User: The target is dihydroorotate dehydrogenase from Devosia: MATPEFIYKVASREIYEASLAAGHFVGQPIDLKDGYIHFSSAPQLGETIRLYFAGLSDQVLFQVPTAPLGETLRWEASRGGDLFPHLFATLPMAAVSNMARLDVPADGVATLPDWVK

The starting minibinder is: SMEDAMREFEIKTLMTLVDAIQKILQEYPGKLPKAVRKLLTAIMVPLMIQGMELAVRLRRRRAARGEPEPPPGSTGQQ

Where do they meet?

Advisor: Every structure here is computed, and every verdict on binding comes from a prediction of the interface, not a measurement. In the binder's first helix, Met15 lies against target Leu32 and Lys33, and Gln22 against target Pro29. In its second helix, Met48, Ile49 and Met52 cover a target patch that includes Val26, Leu32 and Tyr36. On either side, binder Thr41 hydrogen-bonds to target Glu14, while binder Val56 and Arg59 meet target Ala89 and Phe88, respectively. In the binder's tail loop, Glu69 forms a salt bridge with target Arg74.

User: What happens with asparagine in place of binder Asp19 and glutamine in place of Met52?

Advisor: This candidate underperforms the start in silico, and no reliable bound arrangement emerges. Asp19 has no lasting target contact, whereas Met52 nestles among target Asp31, Leu32, Gly35 and Tyr36. A polar amide there is the likelier problem, though this pair cannot separate the two effects.

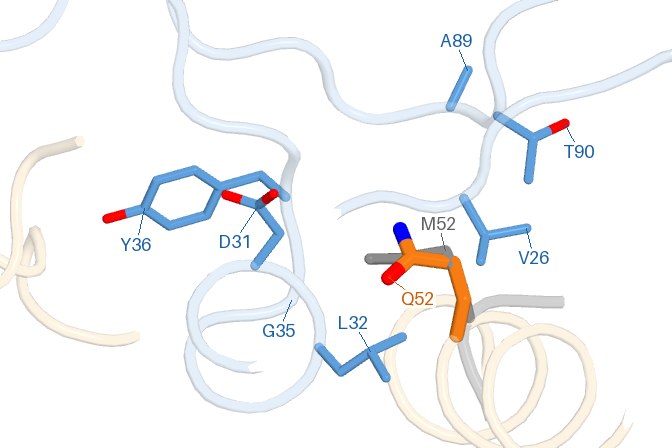
Glutamine (orange) in place of binder Met52 (gray), with target residues including Asp31, Leu32 and Tyr36 in blue. Only one of the repeated predictions is pictured each time, with dashes for its possible hydrogen bonds; some don't hold up in repeat predictions, and the text doesn't count them.

User: And leucine in place of Arg59, on the binder's second helix?

Advisor: It underperforms the start in silico. Arginine rests against target Phe88, but with leucine the binder cannot be placed with confidence. The aromatic ring may favor arginine's long reach and flat, charged end.

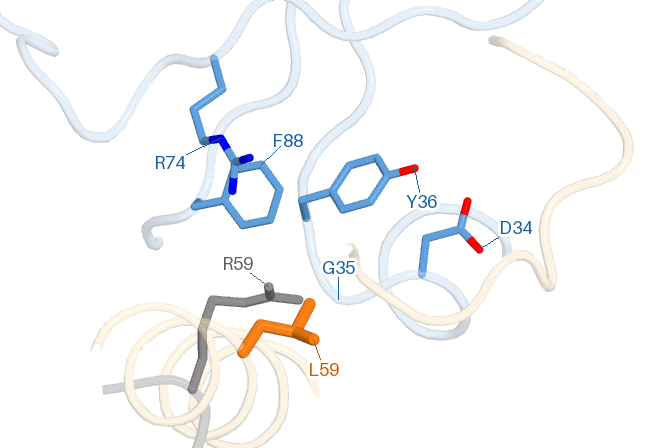
Leucine in place of binder Arg59, with target Tyr36, Arg74 and Phe88.

User: What about asparagine in place of binder Thr41?

Advisor: In silico it underperforms, so the start remains the best design so far. Threonine both touches and hydrogen-bonds to target Glu14, while the asparagine candidate has no dependable placement. Both residues are polar, so threonine's compact, branched shape may be what matters.

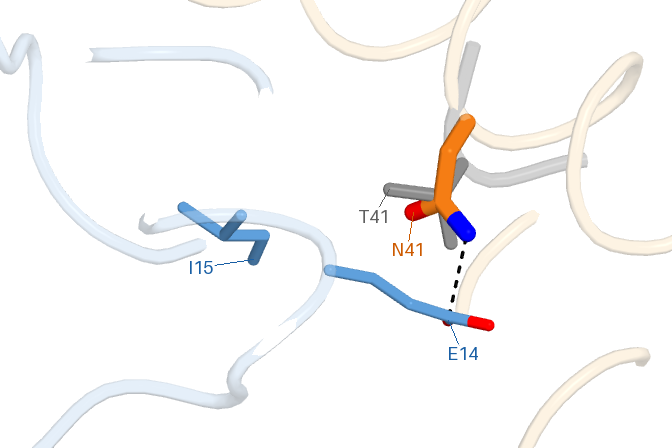
Asparagine in place of binder Thr41, with target Glu14 and Ile15.

User: How does lysine in place of Gly73, in the binder's tail, fare?

Advisor: It outperforms the start by a wide margin in silico and is carried forward. Glycine only grazes target Asp34 and Tyr36, whereas lysine hydrogen-bonds to Tyr36 through its backbone. Binder Ile49, Met52 and Thr75 gain contacts with target His24, Thr90 and Ile30, respectively, although binder Thr41 loses its hydrogen bond and Val56 its packing. Replacing flexible glycine may help the tail settle against the target.

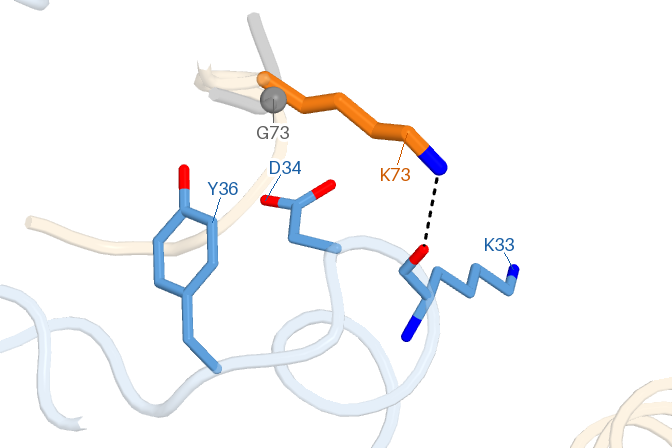
Lysine in place of binder Gly73, with target Lys33, Asp34 and Tyr36.

User: What does lysine in place of binder Arg60 do?

Advisor: It matches the best design so far in silico and is not kept. Neither residue holds a contact with the target from this second-helix position, and the positive charge is preserved, which probably explains the indifference.

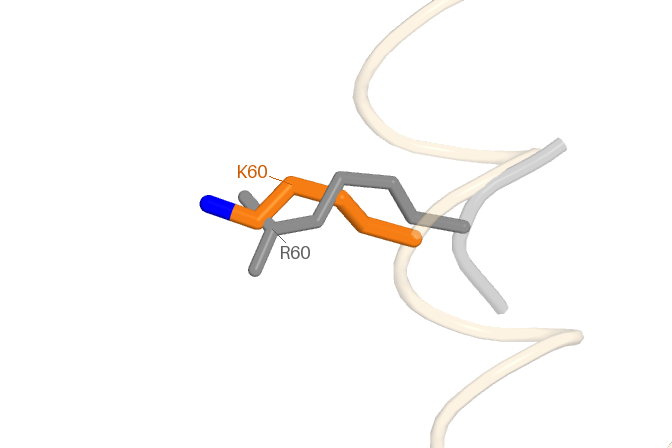
Lysine in place of binder Arg60, with no target residue near enough to draw.

User: And arginine in place of the binder's new Lys73?

Advisor: The two are level in silico, so lysine stays. Arginine keeps the backbone hydrogen bond to target Tyr36 and adds one to the backbone of target Lys33, while binder Gln77 loses one to target Gln28. Either long, positive residue seems to serve.

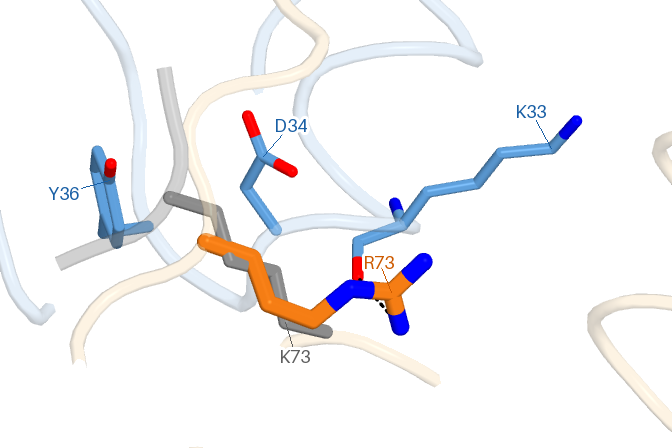
Arginine in place of binder Lys73, with target Lys33, Asp34 and Tyr36.

User: What about glutamine in place of binder Met52 on its own?

Advisor: In silico it heavily underperforms the best design so far. Methionine fits among target Val26, Leu32, Gly35, Tyr36 and Thr90, and with glutamine no convincing complex is predicted. The side chains are similar in length, so this patch probably needs methionine's nonpolar character. Burying an amide costs its hydrogen bonds with water.

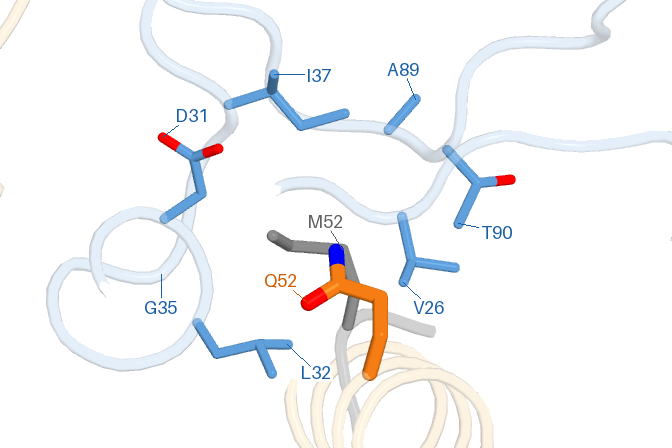
Glutamine in place of binder Met52, with target Val26, Leu32, Gly35 and Thr90.

User: And tyrosine in place of binder Met48, one helical turn away?

Advisor: This candidate underperforms by a large margin in silico. Methionine lies across target Val26, Gln28, Pro29 and Leu32, while tyrosine leaves the binder's position uncertain. A rigid, bulky ring probably cannot follow this surface as a flexible chain does.

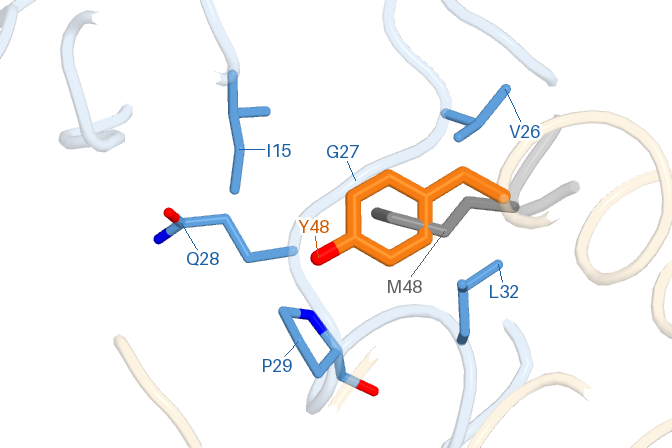
Tyrosine in place of binder Met48, with target Val26, Gln28, Pro29 and Leu32.

User: How about glutamate in place of Gln22, on the binder's first helix?

Advisor: It outperforms the best design so far in silico and is kept alongside Lys73. Both side chains rest on target Pro29, and binder Met48 loses contact with target Val26 and Gln28. The substitution adds a negative charge with little change in shape, but the contacts do not explain the gain.

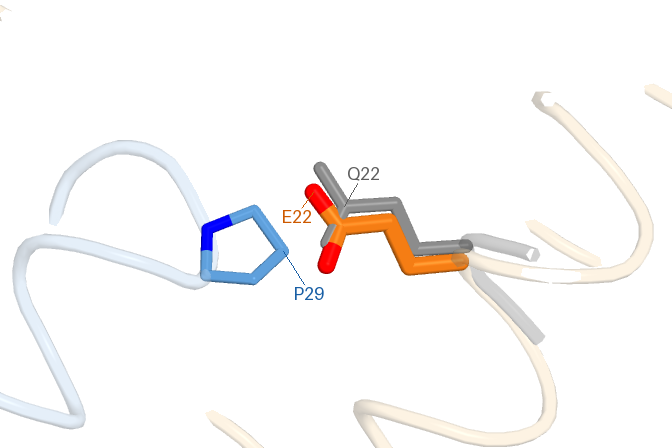
Glutamate in place of binder Gln22, with target Pro29.

User: What of isoleucine in place of binder Met15, together with leucine in place of Val56?

Advisor: The pair outperforms in silico, and both join the best design so far. Each keeps its target partners: Leu32 and Lys33 for position 15, Phe88 and Ala89 for position 56. Binder Val18 now reaches target Leu32, and the backbone of binder Lys73 bonds to target Ser78, while binder Met52 and Glu53 leave target Thr90. The new nonpolar shapes may fit more snugly, but neither substitution can be credited alone.

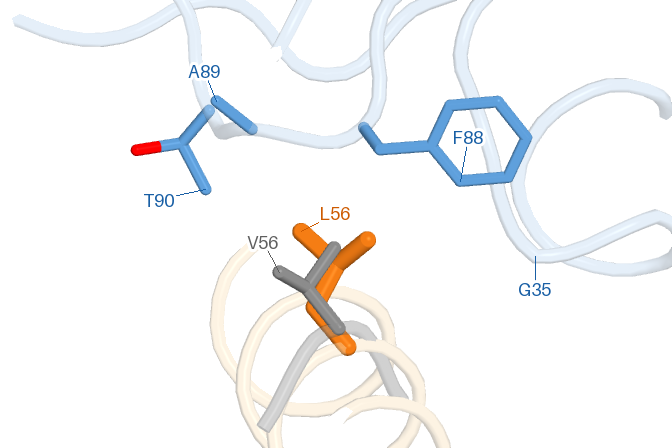
Leucine in place of binder Val56, with target Phe88, Ala89 and Thr90.

User: And isoleucine in place of binder Arg7?

Advisor: It makes no real difference in silico, so arginine stays. Early in the first helix, neither residue engages the target steadily, which may be why even removing a charge is tolerated.

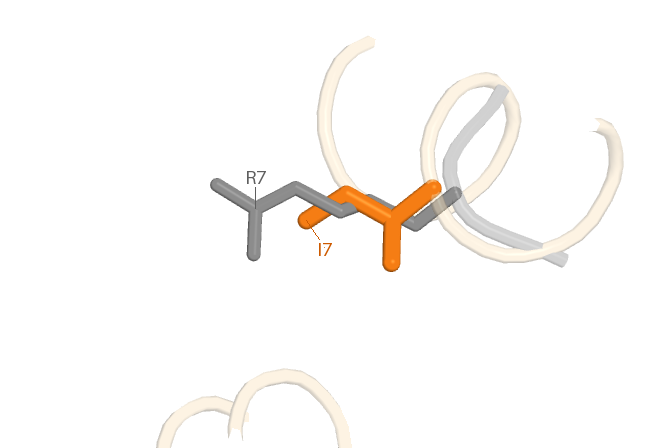
Isoleucine in place of binder Arg7, with no target residue close enough to show.

User: What happens with tryptophan in place of Gly51, on the binder's second helix?

Advisor: It underperforms the best design so far in silico. Glycine only brushes target Leu32, whereas tryptophan presses against Leu32 and Lys33. Other contacts appear too, but binder Val18 loses target Leu32, binder Met52 loses target Asp31, and binder Lys73 loses its bond to target Ser78. The large ring may disturb its neighbors' fit.

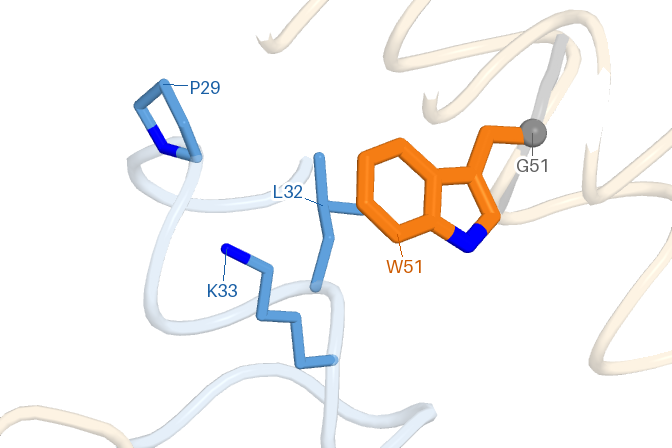
Tryptophan in place of binder Gly51, with target Pro29, Leu32 and Lys33.

User: And leucine in place of binder Glu22?

Advisor: Leucine underperforms glutamate in silico. It still touches target Pro29, so the contacts offer no explanation. Since glutamate is favored over both glutamine and leucine, its negative charge may be the useful feature.

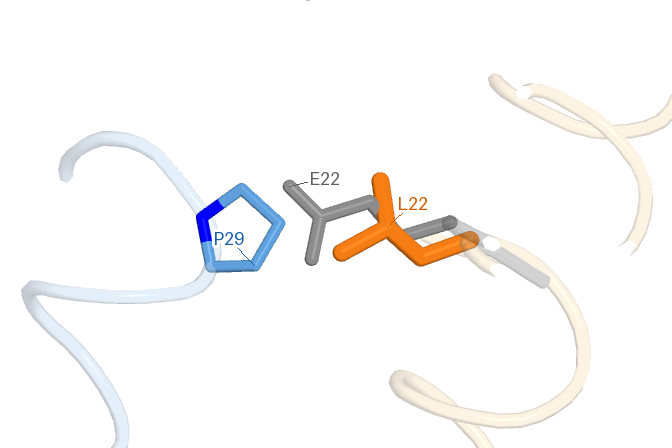
Leucine in place of binder Glu22, with target Pro29.

User: How does isoleucine in place of binder Leu56 compare?

Advisor: It comes out about even in silico, and leucine is retained. Both isomers sit against target Phe88 and Ala89, suggesting that this spot accepts either branching pattern in a nonpolar side chain of this size.

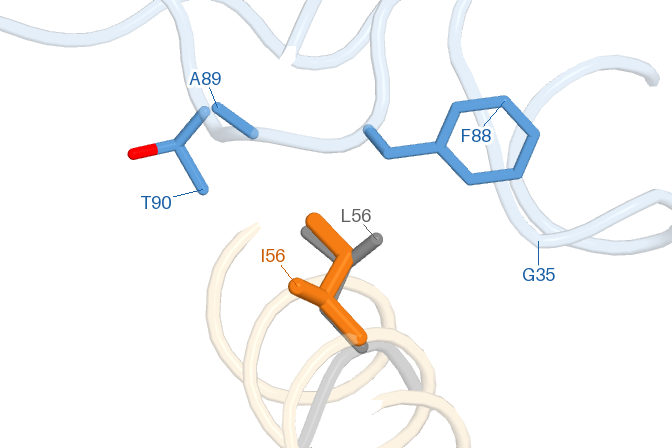
Isoleucine in place of binder Leu56, with target Phe88 and Ala89.

User: What about alanine in place of binder Pro46?

Advisor: In silico it ties with the best design so far and is not adopted. Neither residue has a lasting target contact. Alanine usually suits a helix better than proline, but no benefit shows here, and binder Arg37 and Met44 lose their packing against target Glu14 and Pro29, respectively.

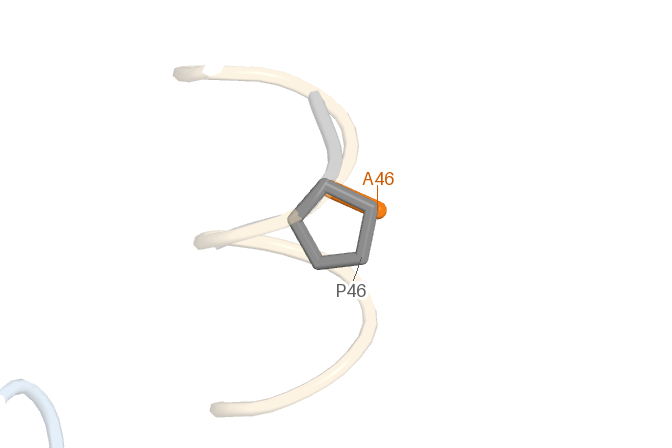
Alanine in place of binder Pro46, with no target residue within drawing range.

User: And asparagine in place of binder Thr41, combined with serine in place of Arg59?

Advisor: The combination underperforms in silico. Asparagine keeps target Glu14 but loses target Ile15. Serine removes a positive charge close to target Arg74, yet gives up target Phe88. In the tail, binder Glu69 loses its salt bridge and Lys73 its bond to target Tyr36. Lost packing at either position could contribute, as substitutions at each also underperform singly in the starting design.

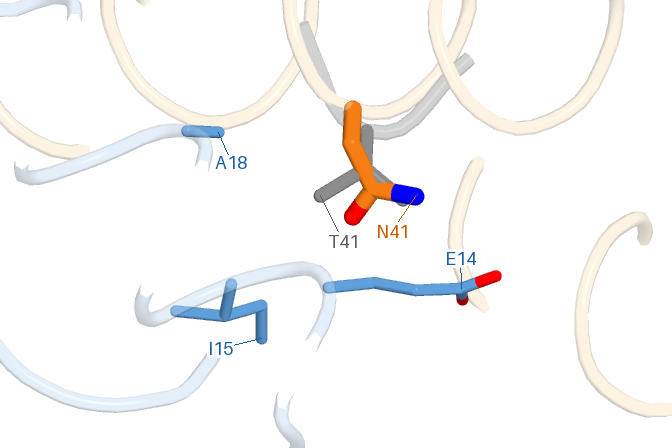
Asparagine in place of binder Thr41, with target Glu14, Ile15 and Ala18.

User: At the binder's tip, what about asparagine in place of Gln77 and tyrosine in place of Gln78?

Advisor: This candidate is on a par with the best design so far in silico, so both glutamines stay. The positions roughly trade roles. Asn77 takes over Gln78's hydrogen bonds to target His38, Arg79 and His86, while Tyr78 covers target Ile30 and Tyr52, as Gln77 does otherwise. That exchange may explain the even result.

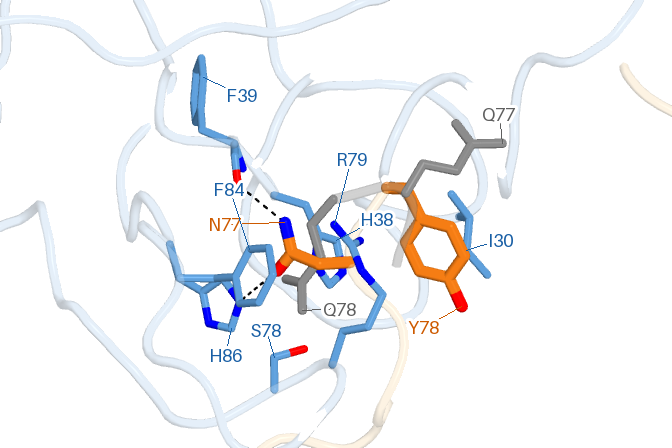
Asparagine and tyrosine in place of binder Gln77 and Gln78, with target Ile30, His38, Phe84 and His86.

User: What does serine in place of binder Leu56 do?

Advisor: It underperforms in silico. Serine scarcely reaches target Phe88 and Ala89, which leucine covers, and binder Lys73 and Gln78 lose their bonds to target Ser78. New hydrogen bonds elsewhere apparently do not compensate. Serine is probably too small and polar for this nonpolar patch.

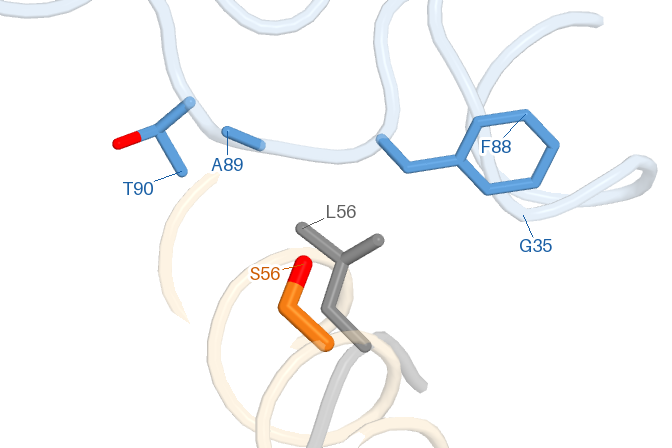
Serine in place of binder Leu56, with target Phe88 and Ala89.

User: And tyrosine in place of binder Ile49, with methionine in place of Gln77?

Advisor: Together they underperform the best design so far in silico. Both keep their old partners; tyrosine adds target Ala22 and a bond to the backbone of target His24, and methionine's backbone bonds to target His38. However, binder Thr41 and Val45 lose target Ile15, and binder Met48 loses target Leu32. Poorer seating of the second helix may outweigh the additions, though neither substitution can be blamed alone.

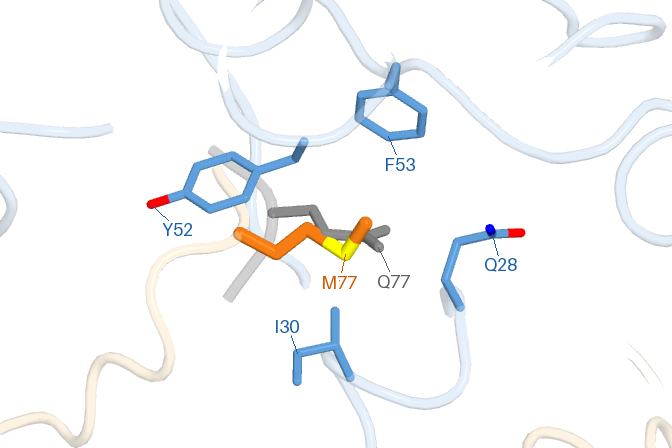
Methionine in place of binder Gln77, with target Ile30, Tyr52 and Phe53.

User: Which design comes out best overall?

Advisor: The binder carrying Ile15, Glu22, Leu56 and Lys73, which far outperforms the start in silico and has a confidently predicted interface. Its sequence is: SMEDAMREFEIKTLITLVDAIEKILQEYPGKLPKAVRKLLTAIMVPLMIQGMELALRLRRRRAARGEPEPPPKSTGQQ

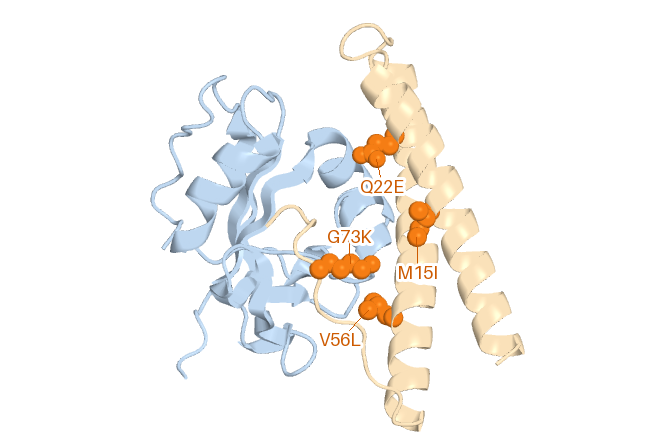
The final complex, with the target pale blue, the binder pale orange and side chains that differ from the start as orange spheres.

User: What does this target want from a binder?

Advisor: The predictions favor a nonpolar face on the binder's second helix, with flexible methionines at 48 and 52 over target Val26 and Leu32, and leucine or isoleucine at 56 against target Phe88 and Ala89. Flanking these, they prefer threonine at 41 by target Glu14 and Ile15, and arginine at 59 on target Phe88.

On the first helix, they favor glutamate at 22 by target Pro29, and isoleucine at 15, though that is only seen together with leucine at 56. In the tail, they favor lysine or arginine over glycine at 73, with the backbone bonded to target Tyr36. Binder positions 7, 46 and 60 tolerate the substitutions tried.

They argue against glutamine at 52, serine at 56, leucine at 22 or 59, asparagine at 41 and bulky rings at 48 or 51. Extra contacts are not expected to strengthen binding when they come at the cost of the packing around target Leu32.